# Side-chain changes in a nanobody designed against a Morganellaceae cytoplasmic protein

The target is a cytoplasmic protein from Morganellaceae, possibly a single domain of it.

Target sequence: MDTCPRCRFTEGSITLPAGYQEQTVNIIIAPDAPALNISRDQLVEGEDLARYLTRQKDLLKKGLRDWQLLAEQPATLGDNLLPGMILHSRYRPKKGQQVCQYQAVFLLDEKKALIFTLSSPQAFSDVQRQWLDDCLKSFQF

Starting nanobody, numbered sequentially along the chain: DVQLQASGGGSVQAGGSLRLSCVASQNLSNFSYMGWYRQVPGSQRERVALIEPRGSKYAGSVEGRFTISRDNAKNSIYLQMNNLKPEDSAVYYCRATGLYTYWGQGTQVTVSS

Computed backbone of the complex, before any changes:
Amino acid sequence: MDTCPRCRFTEGSITLPAGYQEQTVNIIIAPDAPALNISRDQLVEGEDLARYLTRQKDLLKKGLRDWQLLAEQPATLGDNLLPGMILHSRYRPKKGQQVCQYQAVFLLDEKKALIFTLSSPQAFSDVQRQWLDDCLKSFQF
Amino acid sequence: DVQLQASGGGSVQAGGSLRLSCVASQNLSNFSYMGWYRQVPGSQRERVALIEPRGSKYAGSVEGRFTISRDNAKNSIYLQMNNLKPEDSAVYYCRATGLYTYWGQGTQVTVSS
């Protein structure tokens, strides 16, 4: 019992119970602005970014009402630190409502993806897209 | 399309050293991680070493003897192989993973007793 794994967070840690996995999400918010989420995901063995994205698109299409991919473009994290992709998508959780998203996805290693998700109930402006690009460029390890 | 060119193989007696090189046709910044694999005829390729954004990883059988490194200016990764053993004899392949996974052609390493 001396070496139980810990779940660490900003204020400290707790014992990670047997059989549980920790998942961290950072949420960045401001009044009247799109929220930015930073999340992590586990890769399937041998997955490159293209295969991961195909798998994720299939899951989103099955799990979200009226999910639609609007665009898919290359992306860079930090100052040319990691290559990735940005997905621009939309879905409709209820009649008369929409959620627009940018999801920027990067492979950290053979096991993990890092995902930056910008969400808005309205279509994104060019300023909001540029803000996301600036956030990604600011990344440091 | 991405090309990886592996070189530096050869024959050496046990205890010797070799340095493998892999030159990419694009900036290494286009890849998330890169590595070296090896294959003996009739077996699957096995991972030897990876270089990832946060560090390097090694197969247990080569740890302490092999070192992976990269040179961004030359678009190259290297595998320094020291204290070579006959069981290190294999065709060595480099691999790079980003949007897609790419493999180089192999370079033969033969270690004699």

All structures and binding outcomes described here are computed predictions, and none has been measured.

1. Changing S to V at position 29 and L to Q at position 99 ranks far lower than the starting design. No reliable bound arrangement emerges. S29, in CDR1, only grazes the target, whereas L99, in CDR3, lies against target L49, A50 and M85. Putting a polar amide on that hydrophobic patch is the likelier cause.

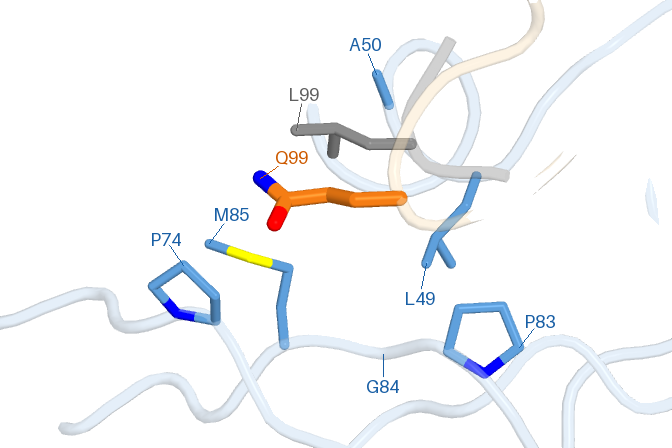
L to Q at position 99 near target L49, A50 and M85, with the old side chain gray, the new one orange and target residues blue. Throughout, dashed lines are the polar contacts of just the one model drawn; the text follows the consensus of the predictions, so the two can differ.

2. Three CDR3 changes, G to S at position 98, L to R at position 99 and Y to W at position 100, also rank far lower, again without a dependable pose. The original stretch forms backbone hydrogen bonds with target L49 and A50. Added bulk or a charge on the hydrophobic patch could each disturb this pairing.

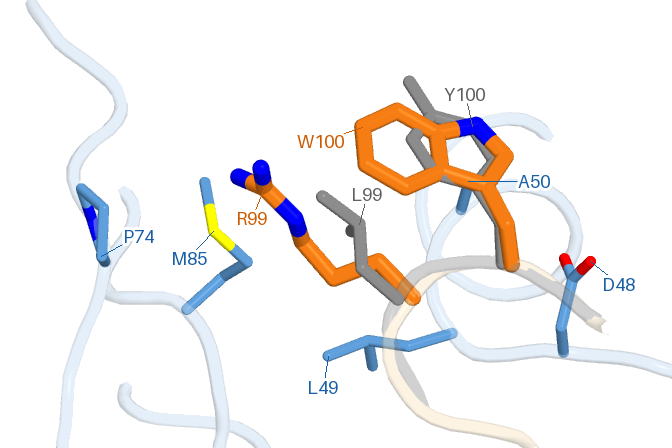
L to R at position 99 and Y to W at position 100, overlaid on the earlier pose near target L49, A50 and M85.

3. With P to V at position 53, in CDR2, the design ranks higher and becomes the working design. Proline touches target L82, L108 and F141, while valine keeps only L82 and F141. The contacts do not explain the gain, though valine may allow an easier loop conformation while remaining hydrophobic.

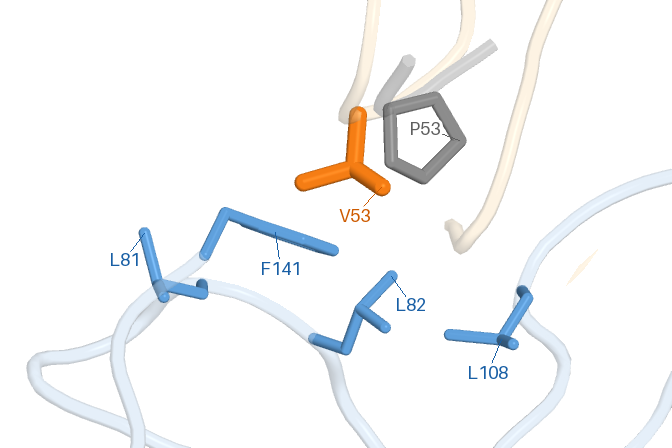
P to V at position 53 among target L82, L108 and F141.

4. Y to P at position 33, in CDR1, ranks far lower. Tyrosine covers target D109 and E110, but proline reaches only E110. Binder L99 also stops packing against target L49, and a few new contacts elsewhere do not compensate. The site probably needs the broad ring, a less constrained backbone, or both.

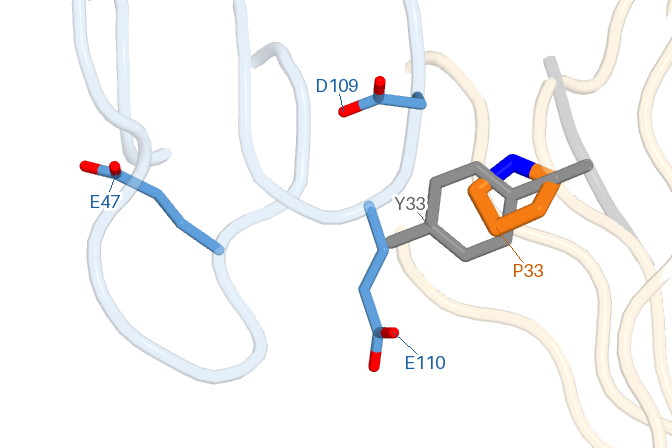
Y to P at position 33 beside target D109 and E110.

5. The design ranks far lower with Y to P at position 100, and its placement on the target becomes uncertain. Tyrosine rests on target A50. Proline removes the ring and restricts the backbone, which may distort the neighboring CDR3 hydrogen bonds.

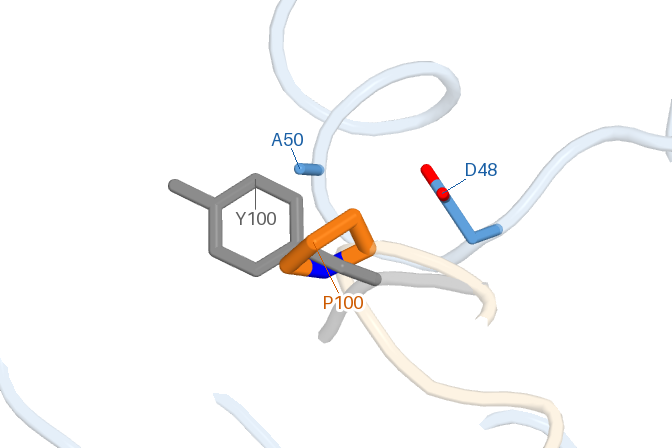
Y to P at position 100, overlaid on the earlier pose near target D48 and A50.

6. Combining G to S at position 98 with T to D at position 101 ranks far lower. Both CDR3 positions keep their backbone hydrogen bonds, to target L49 and D48 respectively, so lost bonds are not the explanation. The new aspartate may repel target D48, or serine may suit the loop less well than glycine.

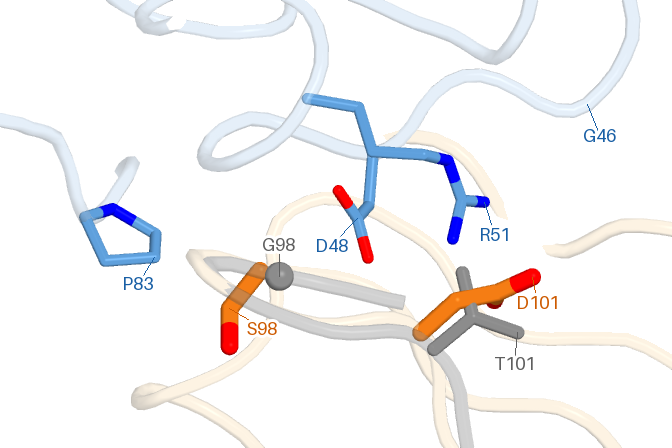
G to S at position 98 and T to D at position 101 near target D48, R51 and P83.

7. F to P at position 31 and R to K at position 95 together rank far lower. Position 31, in CDR1, skims target P83 with either residue, and position 95, in CDR3, loses only a faint contact with target G46. Such small differences leave the drop unexplained, though the loops' own shape may suffer.

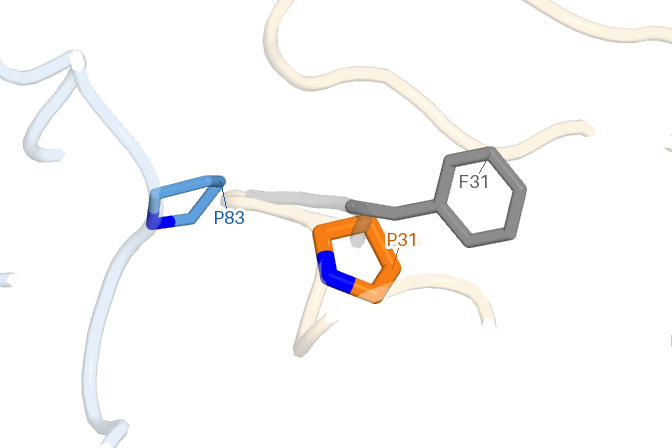
F to P at position 31 near target P83.

8. N to D at position 30, Y to F at position 33 and E to T at position 52 rank higher, and all three enter the working design. Position 30 stays peripheral, while phenylalanine adds target L107 to the ring's contacts. Threonine, in CDR2, still touches target D109 but removes a negative charge beside it and E110, and binder K57 now forms salt bridges with both. Relief of repulsion is a plausible reason, although no change is tested alone.

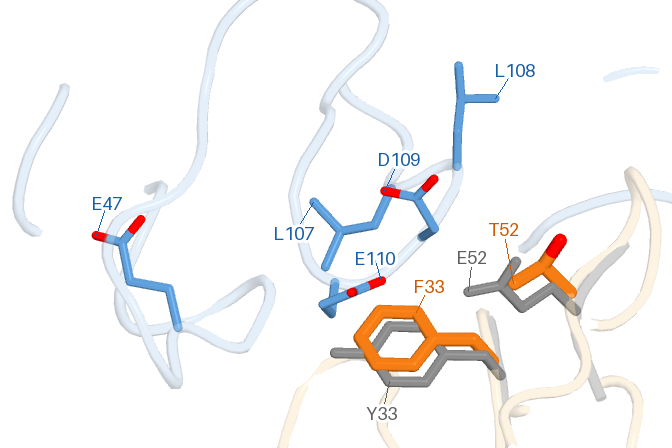
Y to F at position 33 and E to T at position 52 near target L107, D109 and E110.

9. T to V at position 97, in CDR3, ranks about level with the working design and is not kept. These similarly shaped side chains both sit against target D48, so the hydroxyl appears dispensable. An added hydrogen bond from binder T101 to that aspartate brings no evident benefit.

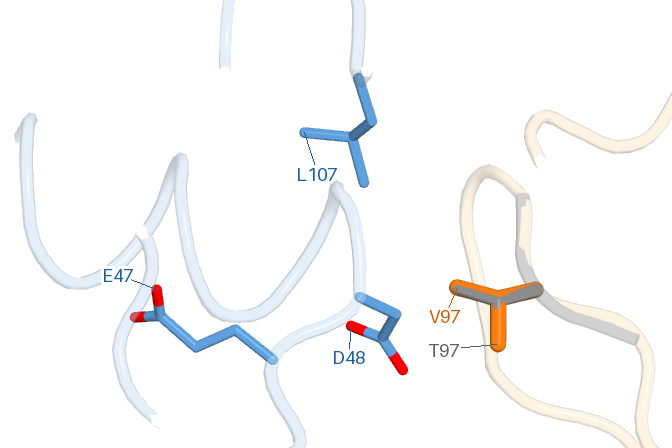
T to V at position 97 beside target D48.

10. The variant with S to D at position 32, R to Y at position 95 and L to M at position 99 ranks far lower. Methionine keeps leucine's packing partners but loses a backbone hydrogen bond to target L49, and tyrosine makes no lasting contact. In CDR1, serine touches target L107, while aspartate also meets L82 and P83. Placing a charge among these nonpolar residues may be costly.

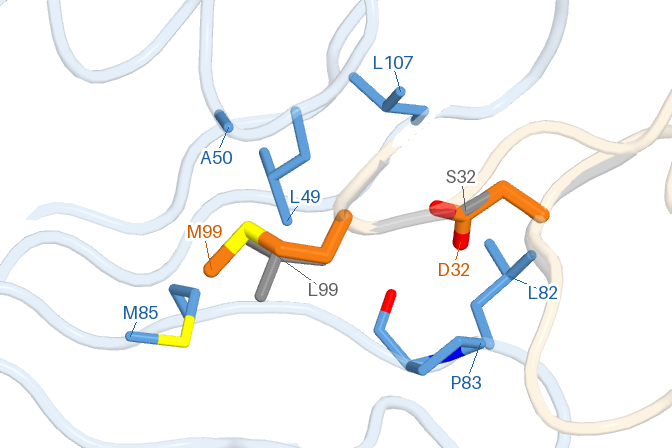
L to M at position 99 and S to D at position 32 near target L49, A50, M85, L82 and L107.

11. S to Y at position 29 leaves the ranking essentially unchanged and is set aside. The ring lies against target N80, where serine merely brushes P83. This position seems to have room for bulk but little to gain from it.

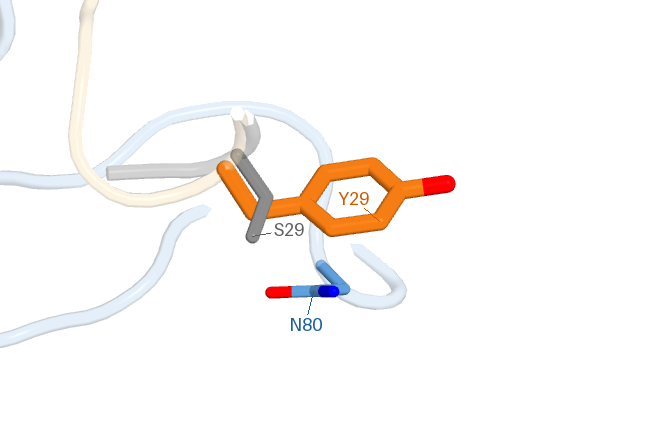
S to Y at position 29 beside target N80.

12. Pairing S to N at position 29 with R to L at position 54 ranks higher, and both changes are carried forward. Asparagine remains at the fringe. In CDR2, arginine sits near the similarly charged target K112, whereas leucine packs against target L108 and D109, and binder V53 now reaches L108 too. Exchanging repulsion for hydrophobic contact probably accounts for the gain.

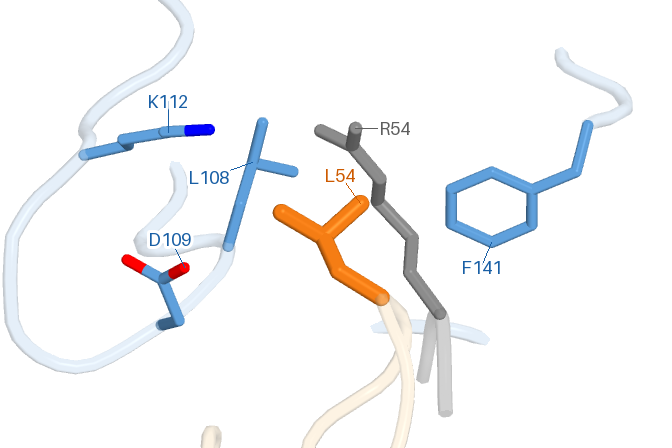
R to L at position 54 near target L108, D109 and K112.

13. F to V at position 31 with V to S at position 53 ranks lower. Position 31 still only grazes target P83. Serine keeps contact with target L82 and F141 but trades packing on L108 for hydrogen bonds to its backbone. These may be a poor substitute in a hydrophobic site, though the lost phenylalanine could also matter.

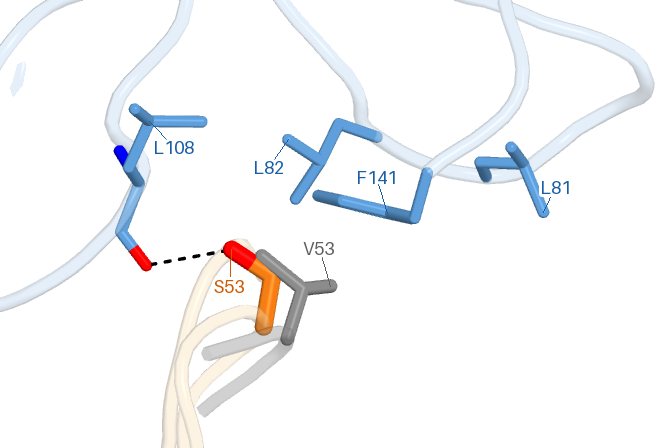
V to S at position 53 among target L82, L108 and F141.

14. Changing F to G at position 33 and G to Q at position 98 ranks far lower. Without its ring, position 33 loses hold of target L107, D109 and E110. Glutamine touches target P83, but the backbone hydrogen bond to target L49 disappears. Both main binder patches are thus affected, and either loss could be responsible.

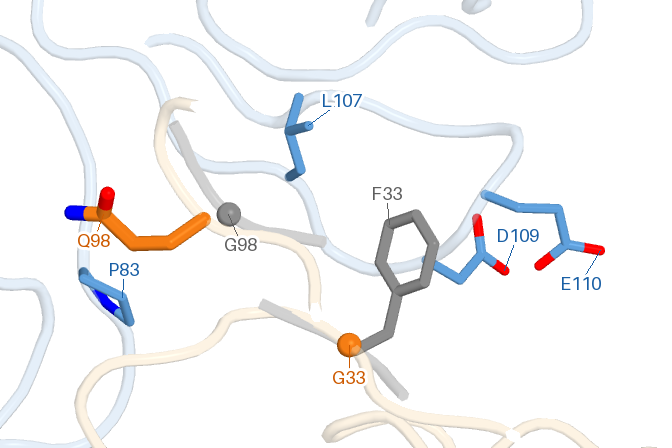
G to Q at position 98 and F to G at position 33 near target P83, L107, D109 and E110.

15. A CDR3 carrying G to Y at position 98, L to I at position 99 and T to Y at position 101 ranks far lower. The tyrosines gain contacts, including hydrogen bonds to target G84 and R51. However, the backbone bond to target L49 passes from position 98 to 99, isoleucine no longer packs on L49, and binder K57 loses its salt bridge to target E110. The extra bulk may shift the whole fit.

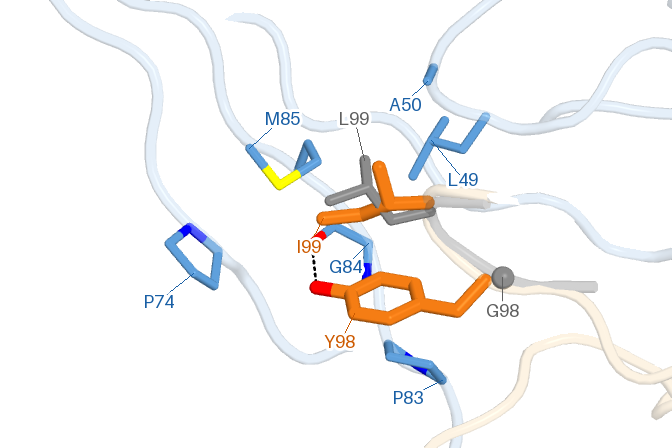
L to I at position 99 and G to Y at position 98 near target L49, A50, G84 and M85.

16. N to G at position 29, L to G at position 54 and G to E at position 98 rank far lower. Position 29 stays marginal, and glutamate keeps the backbone bond to target L49 while bringing a charge against P83. Binder positions 53 and 54 both lose target L108, and the salt bridge from binder K57 to target E110 goes. Thinner CDR2 packing and the unpaired charge are both plausible causes.

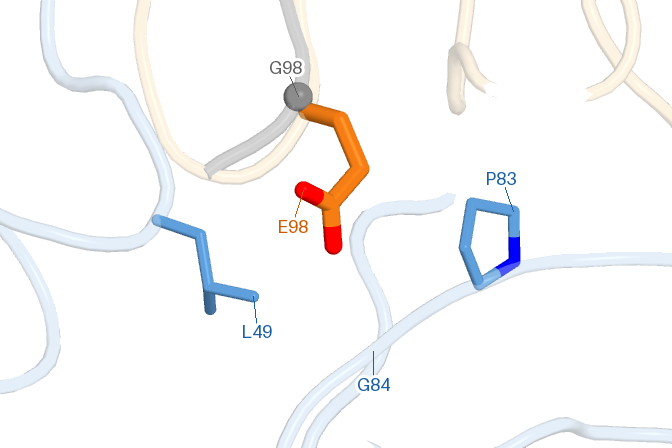
G to E at position 98 near target L49, P83 and G84.

17. With F to H at position 33, T to Y at position 52 and Y to R at position 100, the design ranks far lower. The more polar histidine loses target L107, and arginine hardly reaches target A50. Tyrosine still touches target D109 but may crowd CDR2, since binder V53 leaves target L82 and L108. Framework R47 also switches its salt bridge from target E110 to E45.

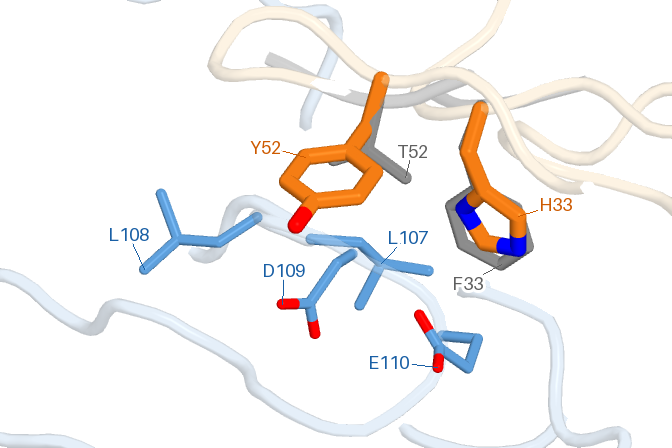
F to H at position 33 and T to Y at position 52 near target L107, D109 and E110.

18. F to M at position 31, L to M at position 54 and T to K at position 101 rank far lower. Position 31 remains barely involved, while position 54 exchanges target L108 and D109 for F141. Lysine gains a hydrogen bond to target G46 but loses threonine's side-chain bond to D48 and lies near the positive R51. Altered packing and repulsion may both contribute.

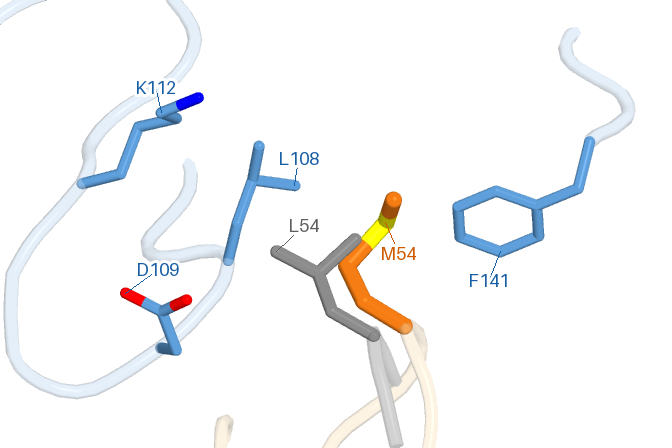
L to M at position 54 near target L108, D109 and F141.

The best design comes from trial 12. It carries N29, D30, F33, T52, V53 and L54, ranks far higher than the start and has a confidently predicted interface.

Final sequence: DVQLQASGGGSVQAGGSLRLSCVASQNLNDFSFMGWYRQVPGSQRERVALITVLGSKYAGSVEGRFTISRDNAKNSIYLQMNNLKPEDSAVYYCRATGLYTYWGQGTQVTVSS

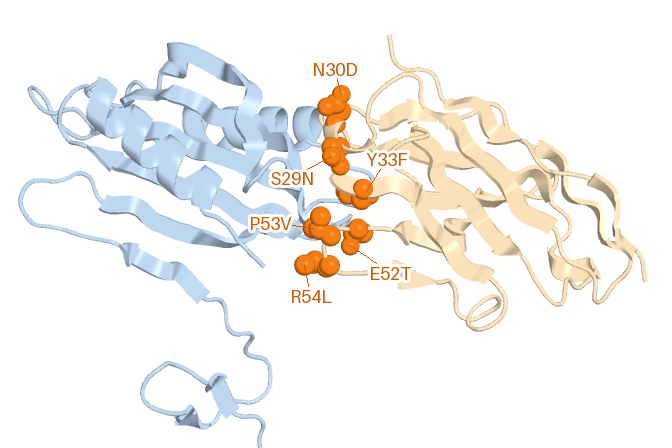
The final complex, with the target pale blue, the binder pale orange and side chains that differ from the start as orange spheres.

The predictions favor a CDR3 whose backbone pairs with target D48, L49 and A50, with glycine at binder position 98, leucine at 99 against target M85, tyrosine at 100 and threonine at 101. Every variant replacing the glycine or leucine ranks far lower, though always alongside other changes. The second patch favors small, neutral S32 and aromatic F33 over target L107, with hydrophobic V53 and L54 around target L108. The acidic target pair D109 and E110 suits neutral T52 and positive R47 and K57 on the binder. Positions 29 and 97 show some tolerance. The predictions argue against proline at 33 or 100 and, less directly, against like charges facing each other, polar groups on hydrophobic patches, and bulk that adds contacts at the expense of the existing fit.